Fitting a minibinder to a putative pre-16S rRNA nuclease

A binding site that mixes greasy side chains with charged ones poses an awkward chemical problem. Covering the nonpolar groups is favorable, but any polar group covered along with them loses its water and needs a new partner. This site, on a putative pre-16S rRNA nuclease from Actinomycetota, has such a mixture: alanine, valine, leucine and isoleucine share the surface with glutamine, aspartate and arginine.

The target sequence is: MDAQERSERPDPATDPGRGRRLGIDVGSVRIGVASSDPDGILATPVETVPRAKKVPRGTVSPDIARIAEIVREYEAVEVIVGLPRTLRGEKGSAATAAIAFAERLRREIPDVAIRLSDERLTTVSAARALRDSGVRARGQRQVIDQAAAVSILQGWLDERSAVMRSVGEAESATSSGDDA

The starting design, a 67-residue minibinder that meets the target with two helices, is: SERDLRGARRQARILLRFYEGHLQVARDDGATPPARAIIASLERMMPKAEDYIERLEREVRRARAAQ

Co-folded model of the target and the binder:
Amino acid sequence: MDAQERSERPDPATDPGRGRRLGIDVGSVRIGVASSDPDGILATPVETVPRAKKVPRGTVSPDIARIAEIVREYEAVEVIVGLPRTLRGEKGSAATAAIAFAERLRREIPDVAIRLSDERLTTVSAARALRDSGVRARGQRQVIDQAAAVSILQGWLDERSAVMRSVGEAESATSSGDDA
Amino acid sequence: SERDLRGARRQARILLRFYEGHLQVARDDGATPPARAIIASLERMMPKAEDYIERLEREVRRARAAQ
Repeated sequence: MDAQERSERPDPATDPGRGRRLGIDVGSVRIGVASSDPDGILATPVETVPRAKKVPRGTVSPDIARIAEIVREYEAVEVIVGLPRTLRGEKGSAATAAIAFAERLRREIPDVAIRLSDERLTTVSAARALRDSGVRARGQRQVIDQAAAVSILQGWLDERSAVMRSVGEAESATSSGDDA
Repeated sequence: SERDLRGARRQARILLRFYEGHLQVARDDGATPPARAIIASLERMMPKAEDYIERLEREVRRARAAQ
């Protein structure tokens, strides 16, 4: 199955309602984390979590454990994991890594929706390209490490807002027609 | 509550500083397509964050006056 066939988009039928969202960019070395306000207007940076390299048998990896702590702290109702558009690199590995990370998160926090969001936005690709290009941060290390996560989450929030507005307009039009 | 409003304001200010840093990194990278896309996006988003902060500042003042 193509990795992009695993992707999701905001859907009124499965939307968890009002509440904070987290956005996650799973990099090879570090994970960028972003969060939203409860109304889903702005994505803001939260932190950078180191990827766990070797995980003791029978334990939750430290990166998964830290993300789960952030979910509880922010009372997040939904977690958005970026799904890279290409399976480029070693073993087609970036999309595979994001999917595997999302599945591990689902096992650790089963009561919170975990979405794989197709990275269709050029700003997500651009943020990852800058991070990977070796551009000097000039004291902006956290910006480089977290920018993709902020962009992933903001894109989800913007699309969600548009979808919810579209549903509201359709319902109003239907209601007005019924009255007439 | 005033506490929630101050929290939201603090987070929006953090975001604005984050946008400023991201803009600087993109501008230092030059005119590459990724850099141009980021700059265009931030030029749209930064005024929205600024407007939101101004609104939150007004709401904090109103909440204090009601005490």

Each variant is made from the best design so far, called the reference, and compared with it. All structures and binding effects here are computed rather than measured, and would take experiments to confirm. Replacements are always in the binder.

The short version for Q11->M is that binding is predicted to be worse. In the reference, Q11 sits on the binder's first helix and only grazes the target's T44. Methionine has a similar reach but lacks the amide that lets glutamine form hydrogen bonds. The variant cannot be placed reliably on the target, so the idea that this position needs a polar tip is only an inference. Q11 stays.

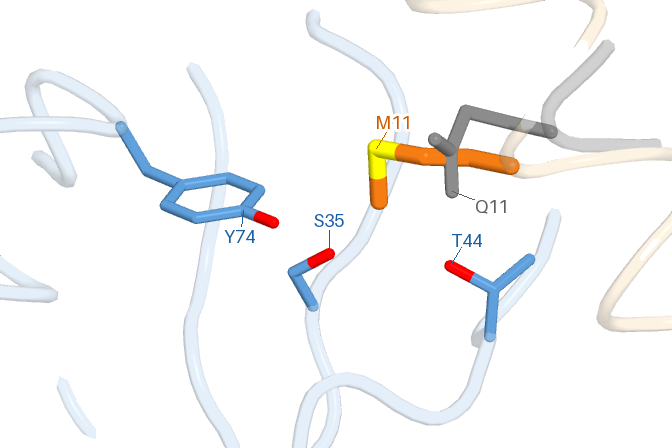
Q11->M beside target residues S35, T44 and Y74, with the old side chain in gray, the new one in orange and the target's residues in blue. Only one of the repeated predictions is pictured each time, with dashes for its possible hydrogen bonds; the text follows the consensus of the predictions, so the two can differ.

In terms of predicted binding, F18->Y is a step backward from the reference. The phenylalanine, also on the first helix, nestles among the target's P45, V143, Q146, A147 and V150. Tyrosine keeps the ring and adds a hydroxyl, and no dependable bound arrangement emerges. Perhaps these mostly nonpolar surroundings offer the hydroxyl neither room nor a partner.

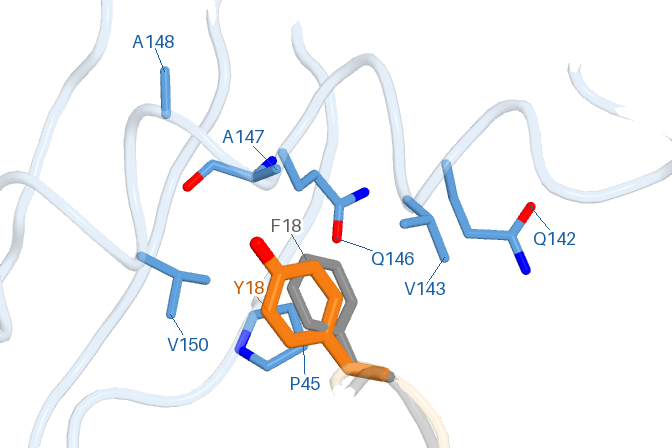
F18->Y laid onto the earlier design's pose, among target residues including P45, V143, Q146, A147 and V150.

For A26->K, expected affinity declines from the reference. The small alanine on the first helix just brushes the target's L130. Lysine brings a long, charged side chain to that spot, and the position of the binder becomes uncertain. Either the size or the charge could be unwelcome beside a leucine.

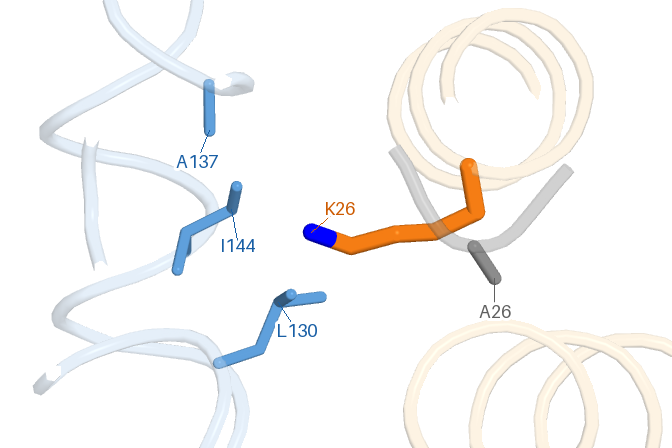
A26->K with target residues L130, A137 and I144.

When the A26->L variant is set against the reference, its modelled binding is inferior. Leucine is chemically a good match for the target's L130, yet alanine's light touch gives way to a complex with no well-defined geometry. Since a charged and a nonpolar replacement both lose, limited space is the simpler explanation, and A26 stays.

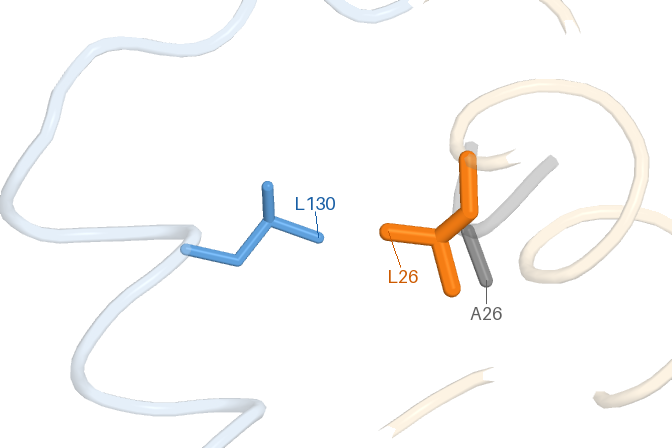
A26->L next to the target's L130.

With D29->N, predicted binding improves relative to the reference. Aspartate and asparagine at this first-helix position both rest against the target's L130 and V135, so the contacts alone do not explain the gain. The two have nearly the same shape, but asparagine is neutral, and it probably costs less to pull away from water beside these nonpolar residues. This variant becomes the reference.

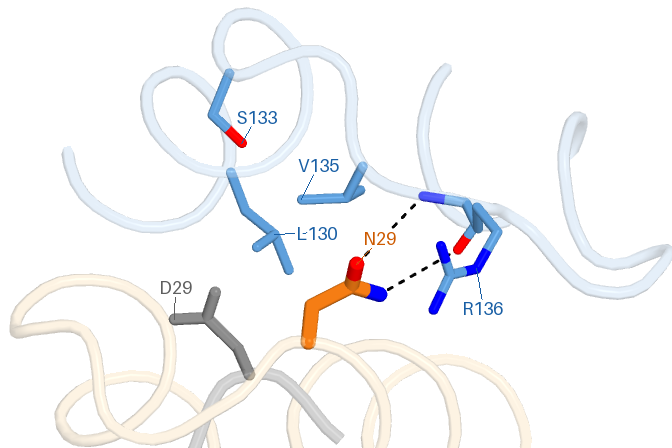
D29->N with target residues L130, S133, V135 and R136.

The short version for V25->E is a prediction of weaker binding. In the reference, V25 on the first helix lies against the target's Q140 and I144, while the glutamate variant has no trustworthy placement. A carboxylate is probably a poor substitute for valine's methyl groups next to an isoleucine, which cannot compensate it for lost water.

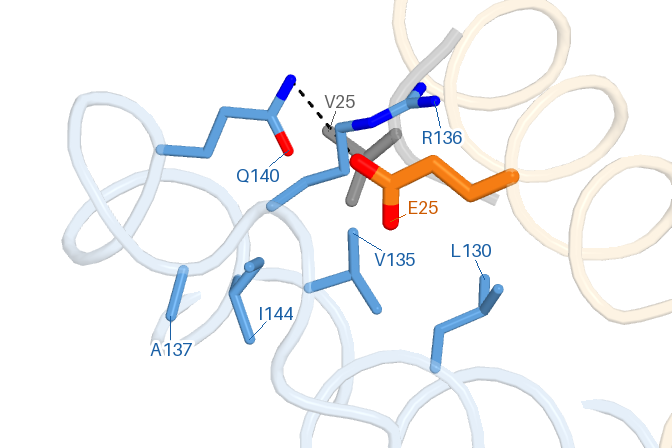
V25->E among target residues including L130, V135, Q140 and I144.

In terms of computed binding, F18->I is a large step backward. The phenylalanine ring spans from the target's strand residue P45 to the helix carrying V143 and V150. With isoleucine, the way the proteins meet is unresolved. Isoleucine is just as greasy, but it is shorter and branches close to the backbone, which suggests that this spot asks for shape and reach as well as hydrophobicity.

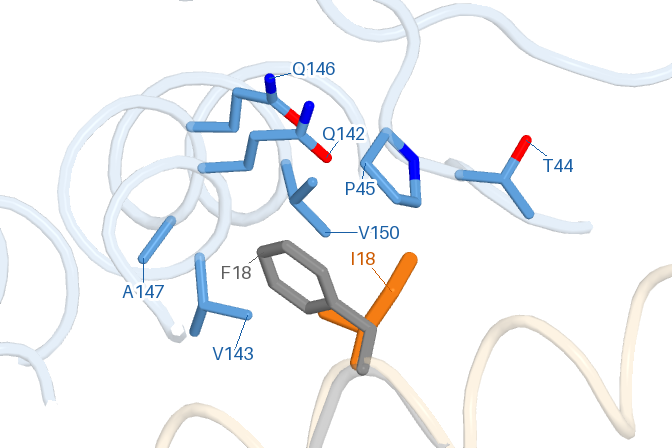
F18->I superimposed on the earlier design's pose, with target residues including T44, P45, V143, Q146 and V150.

For F18->Y + I38->V, expected affinity falls far below the reference. The first replacement puts a hydroxyl on the ring that faces the target's A147 and V150. The second shortens a side chain on the binder's second helix that meets the target's A126 and L130. No reliable new contacts can be read. The valine may add to tyrosine's earlier penalty, but tyrosine alone was compared with a different reference, so the shares are unclear.

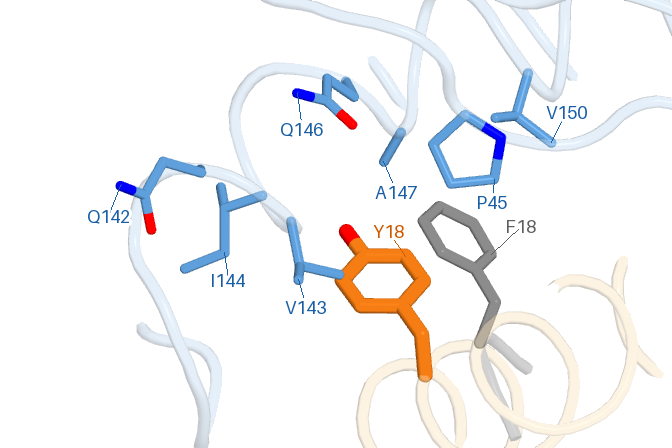
The F18->Y replacement among target residues including P45, V143, I144, A147 and V150.

Set against the reference, the I38->F + P47->E variant is far inferior in modelled binding. Both positions are on the second helix, where I38 touches the target's A126 and L130 and P47 has no lasting contact. The variant settles into no convincing complex. A phenyl ring may be too bulky at position 38, or exchanging proline for glutamate may alter the helix's shape and charge, and this pair cannot separate those effects.

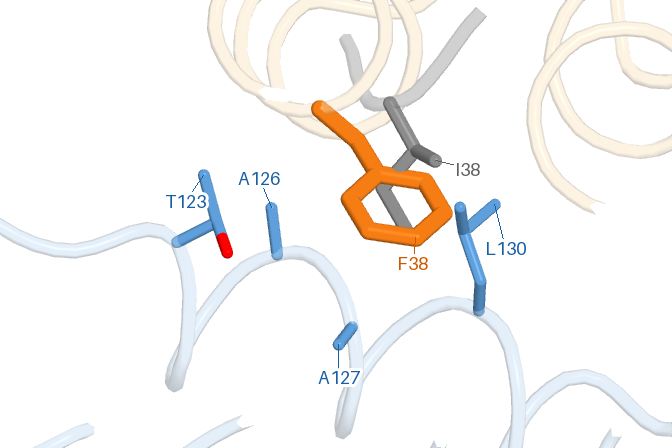
The I38->F replacement with target residues T123, A126, A127 and L130.

With N29->R, predicted binding deteriorates sharply. The compact asparagine fits against the target's L130 and V135, whereas the arginine variant cannot be positioned with any certainty. Neutral asparagine now ranks above both a negative and a positive residue here, which suggests that these nonpolar neighbors disfavor charge. Arginine's length may make matters worse.

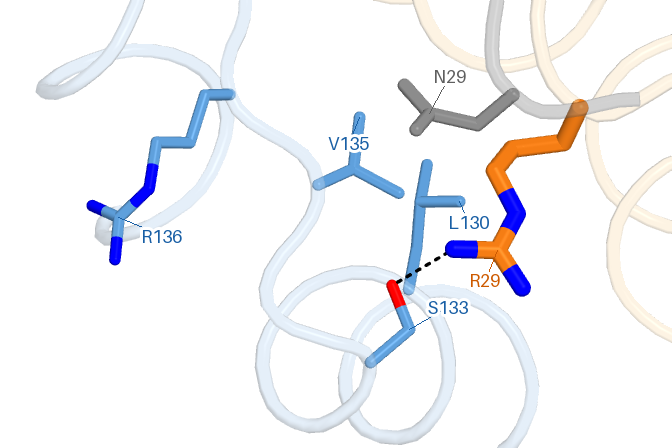
N29->R with target residues L130, S133, V135 and R136.

The short version for F18->V is that much weaker binding is expected. Phenylalanine's broad contact with the target's P45, V143, Q146, A147 and V150 gives way to an ill-defined interface. Valine is smaller even than isoleucine and presumably leaves much of that space empty. The reference keeps F18 and still differs from the start only by D29->N.

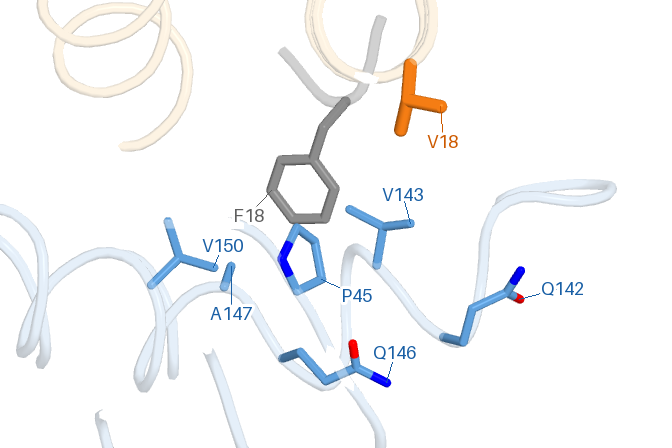
F18->V among target residues including P45, V143, Q146, A147 and V150.

In terms of predicted binding, G21->S + V25->I is an improvement over the reference. The two positions lie about a turn apart on the first helix. Glycine only skims the target's Q140 and V143, while serine sits against V143. Isoleucine keeps valine's contacts with the target's Q140 and I144 and also reaches V143. Elsewhere, the binder's Y52 gains contact with the target's I41. Slightly larger side chains seem to fill spare room around V143, although neither replacement can take the credit alone. Both are carried forward.

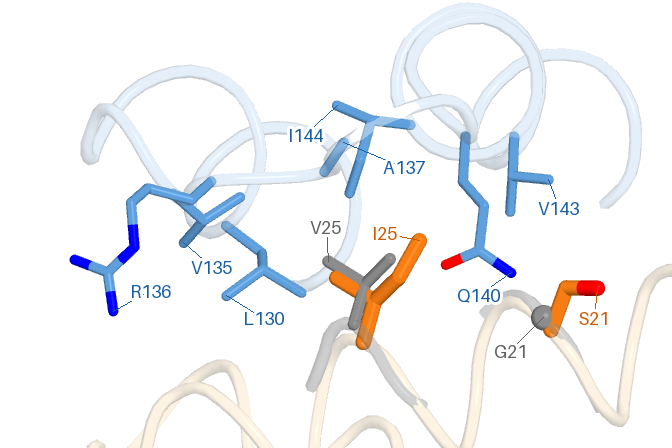
G21->S + V25->I with target residues including V135, Q140, V143 and I144.

For A12->G, computed affinity shows no real departure from the reference. Alanine on the first helix makes only glancing contact with the target's L42, and glycine makes no steady contact at all. The methyl group apparently contributes little to binding. With nothing gained, the reference retains A12.

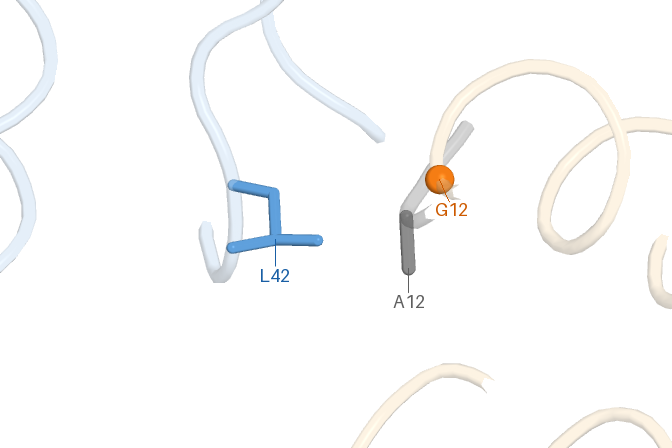
A12->G next to the target's L42.

When N29->H + I38->V is set against the reference, its predicted binding is inferior. Histidine keeps asparagine's contact with the target's V135, adds L130 and forms a hydrogen bond to S133, while the binder's I25 also picks up V135. On the second helix, however, valine holds the target's A126 but loses L130, and the binder's P34 comes away from A126. Those losses may outweigh the gains, or histidine may fit less well than its contacts suggest. Neither replacement is kept.

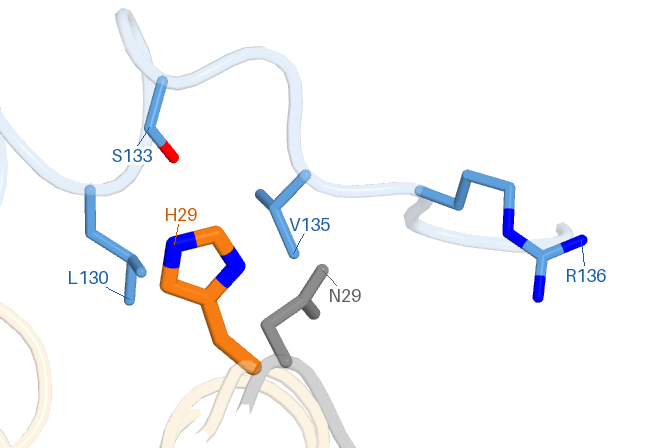
The N29->H replacement with target residues L130, S133, V135 and R136.

With L16->Q, predicted binding improves greatly over the reference. Neither side chain at this first-helix position keeps contact with the target, so direct contacts do not explain the result. Elsewhere, the binder's D4 gains a salt bridge to the target's R18, though it also nears the like-charged D39, and the binder's Q11 gains a hydrogen bond to the target's D37. Meanwhile the binder's H22, I38 and Y52 lose contact with the target's A147, L130 and L42, respectively. Trading leucine for a polar residue may shift how the helices sit together and against the target. The replacement is kept.

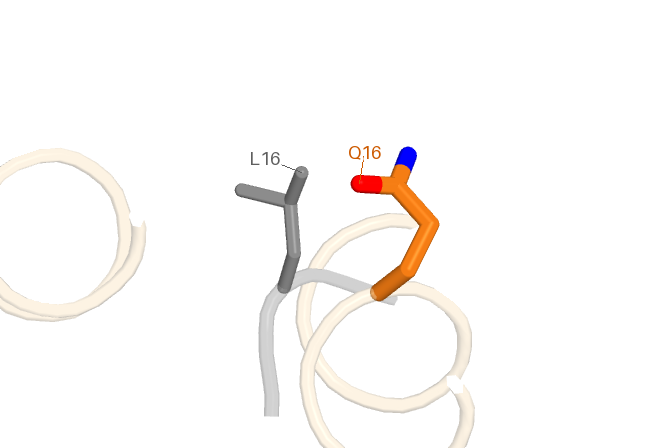
L16->Q, with no target residue close enough to be drawn.

The best design overall combines L16->Q + G21->S + V25->I + D29->N and is predicted to bind far better than the start, with a confidently modelled interface. Its sequence is: SERDLRGARRQARILQRFYESHLQIARDNGATPPARAIIASLERMMPKAEDYIERLEREVRRARAAQ

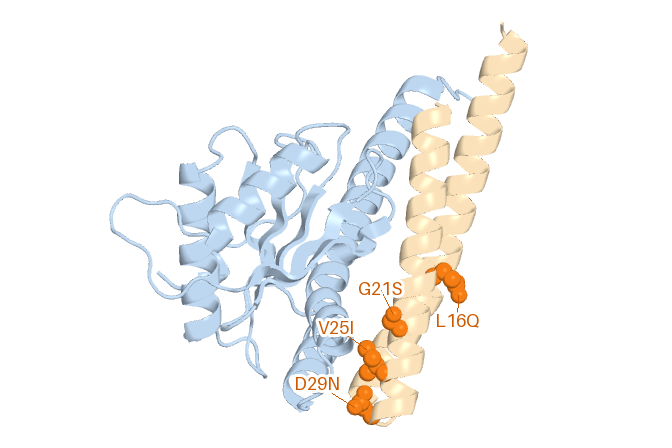
The whole final complex, with the target in pale blue, the binder in pale orange and the side chains that differ from the start as orange spheres.

For this target, the predictions favor a closely fitted nonpolar center built around the binder's F18, which bridges the target's P45 and the helix running through V143 and V150. Further along the first helix, they favor the pairing of serine at 21 and isoleucine at 25 against the target's V143, a small alanine at 26, and a compact, neutral asparagine at 29 beside the target's V135. On the second helix, P34 and I38 cover the area around the target's A126, and M45 meets its L42, V150 and Q154, although no variant isolates their contributions.

Around that center, the predictions favor polar residues: glutamine at 11, which hydrogen-bonds to the target's D37, and glutamine at 16, away from the interface. The best model also pairs the binder's D4, K48 and R55 with the target's R18, D158 and D39, respectively, and gives the binder's Y52 hydrogen bonds to the target's D37 and D39. The choices to avoid, on these predictions, are a hydroxyl or a smaller branched side chain at 18, extra bulk at 26, a negative charge at 25, either charge at 29, and methionine at 11.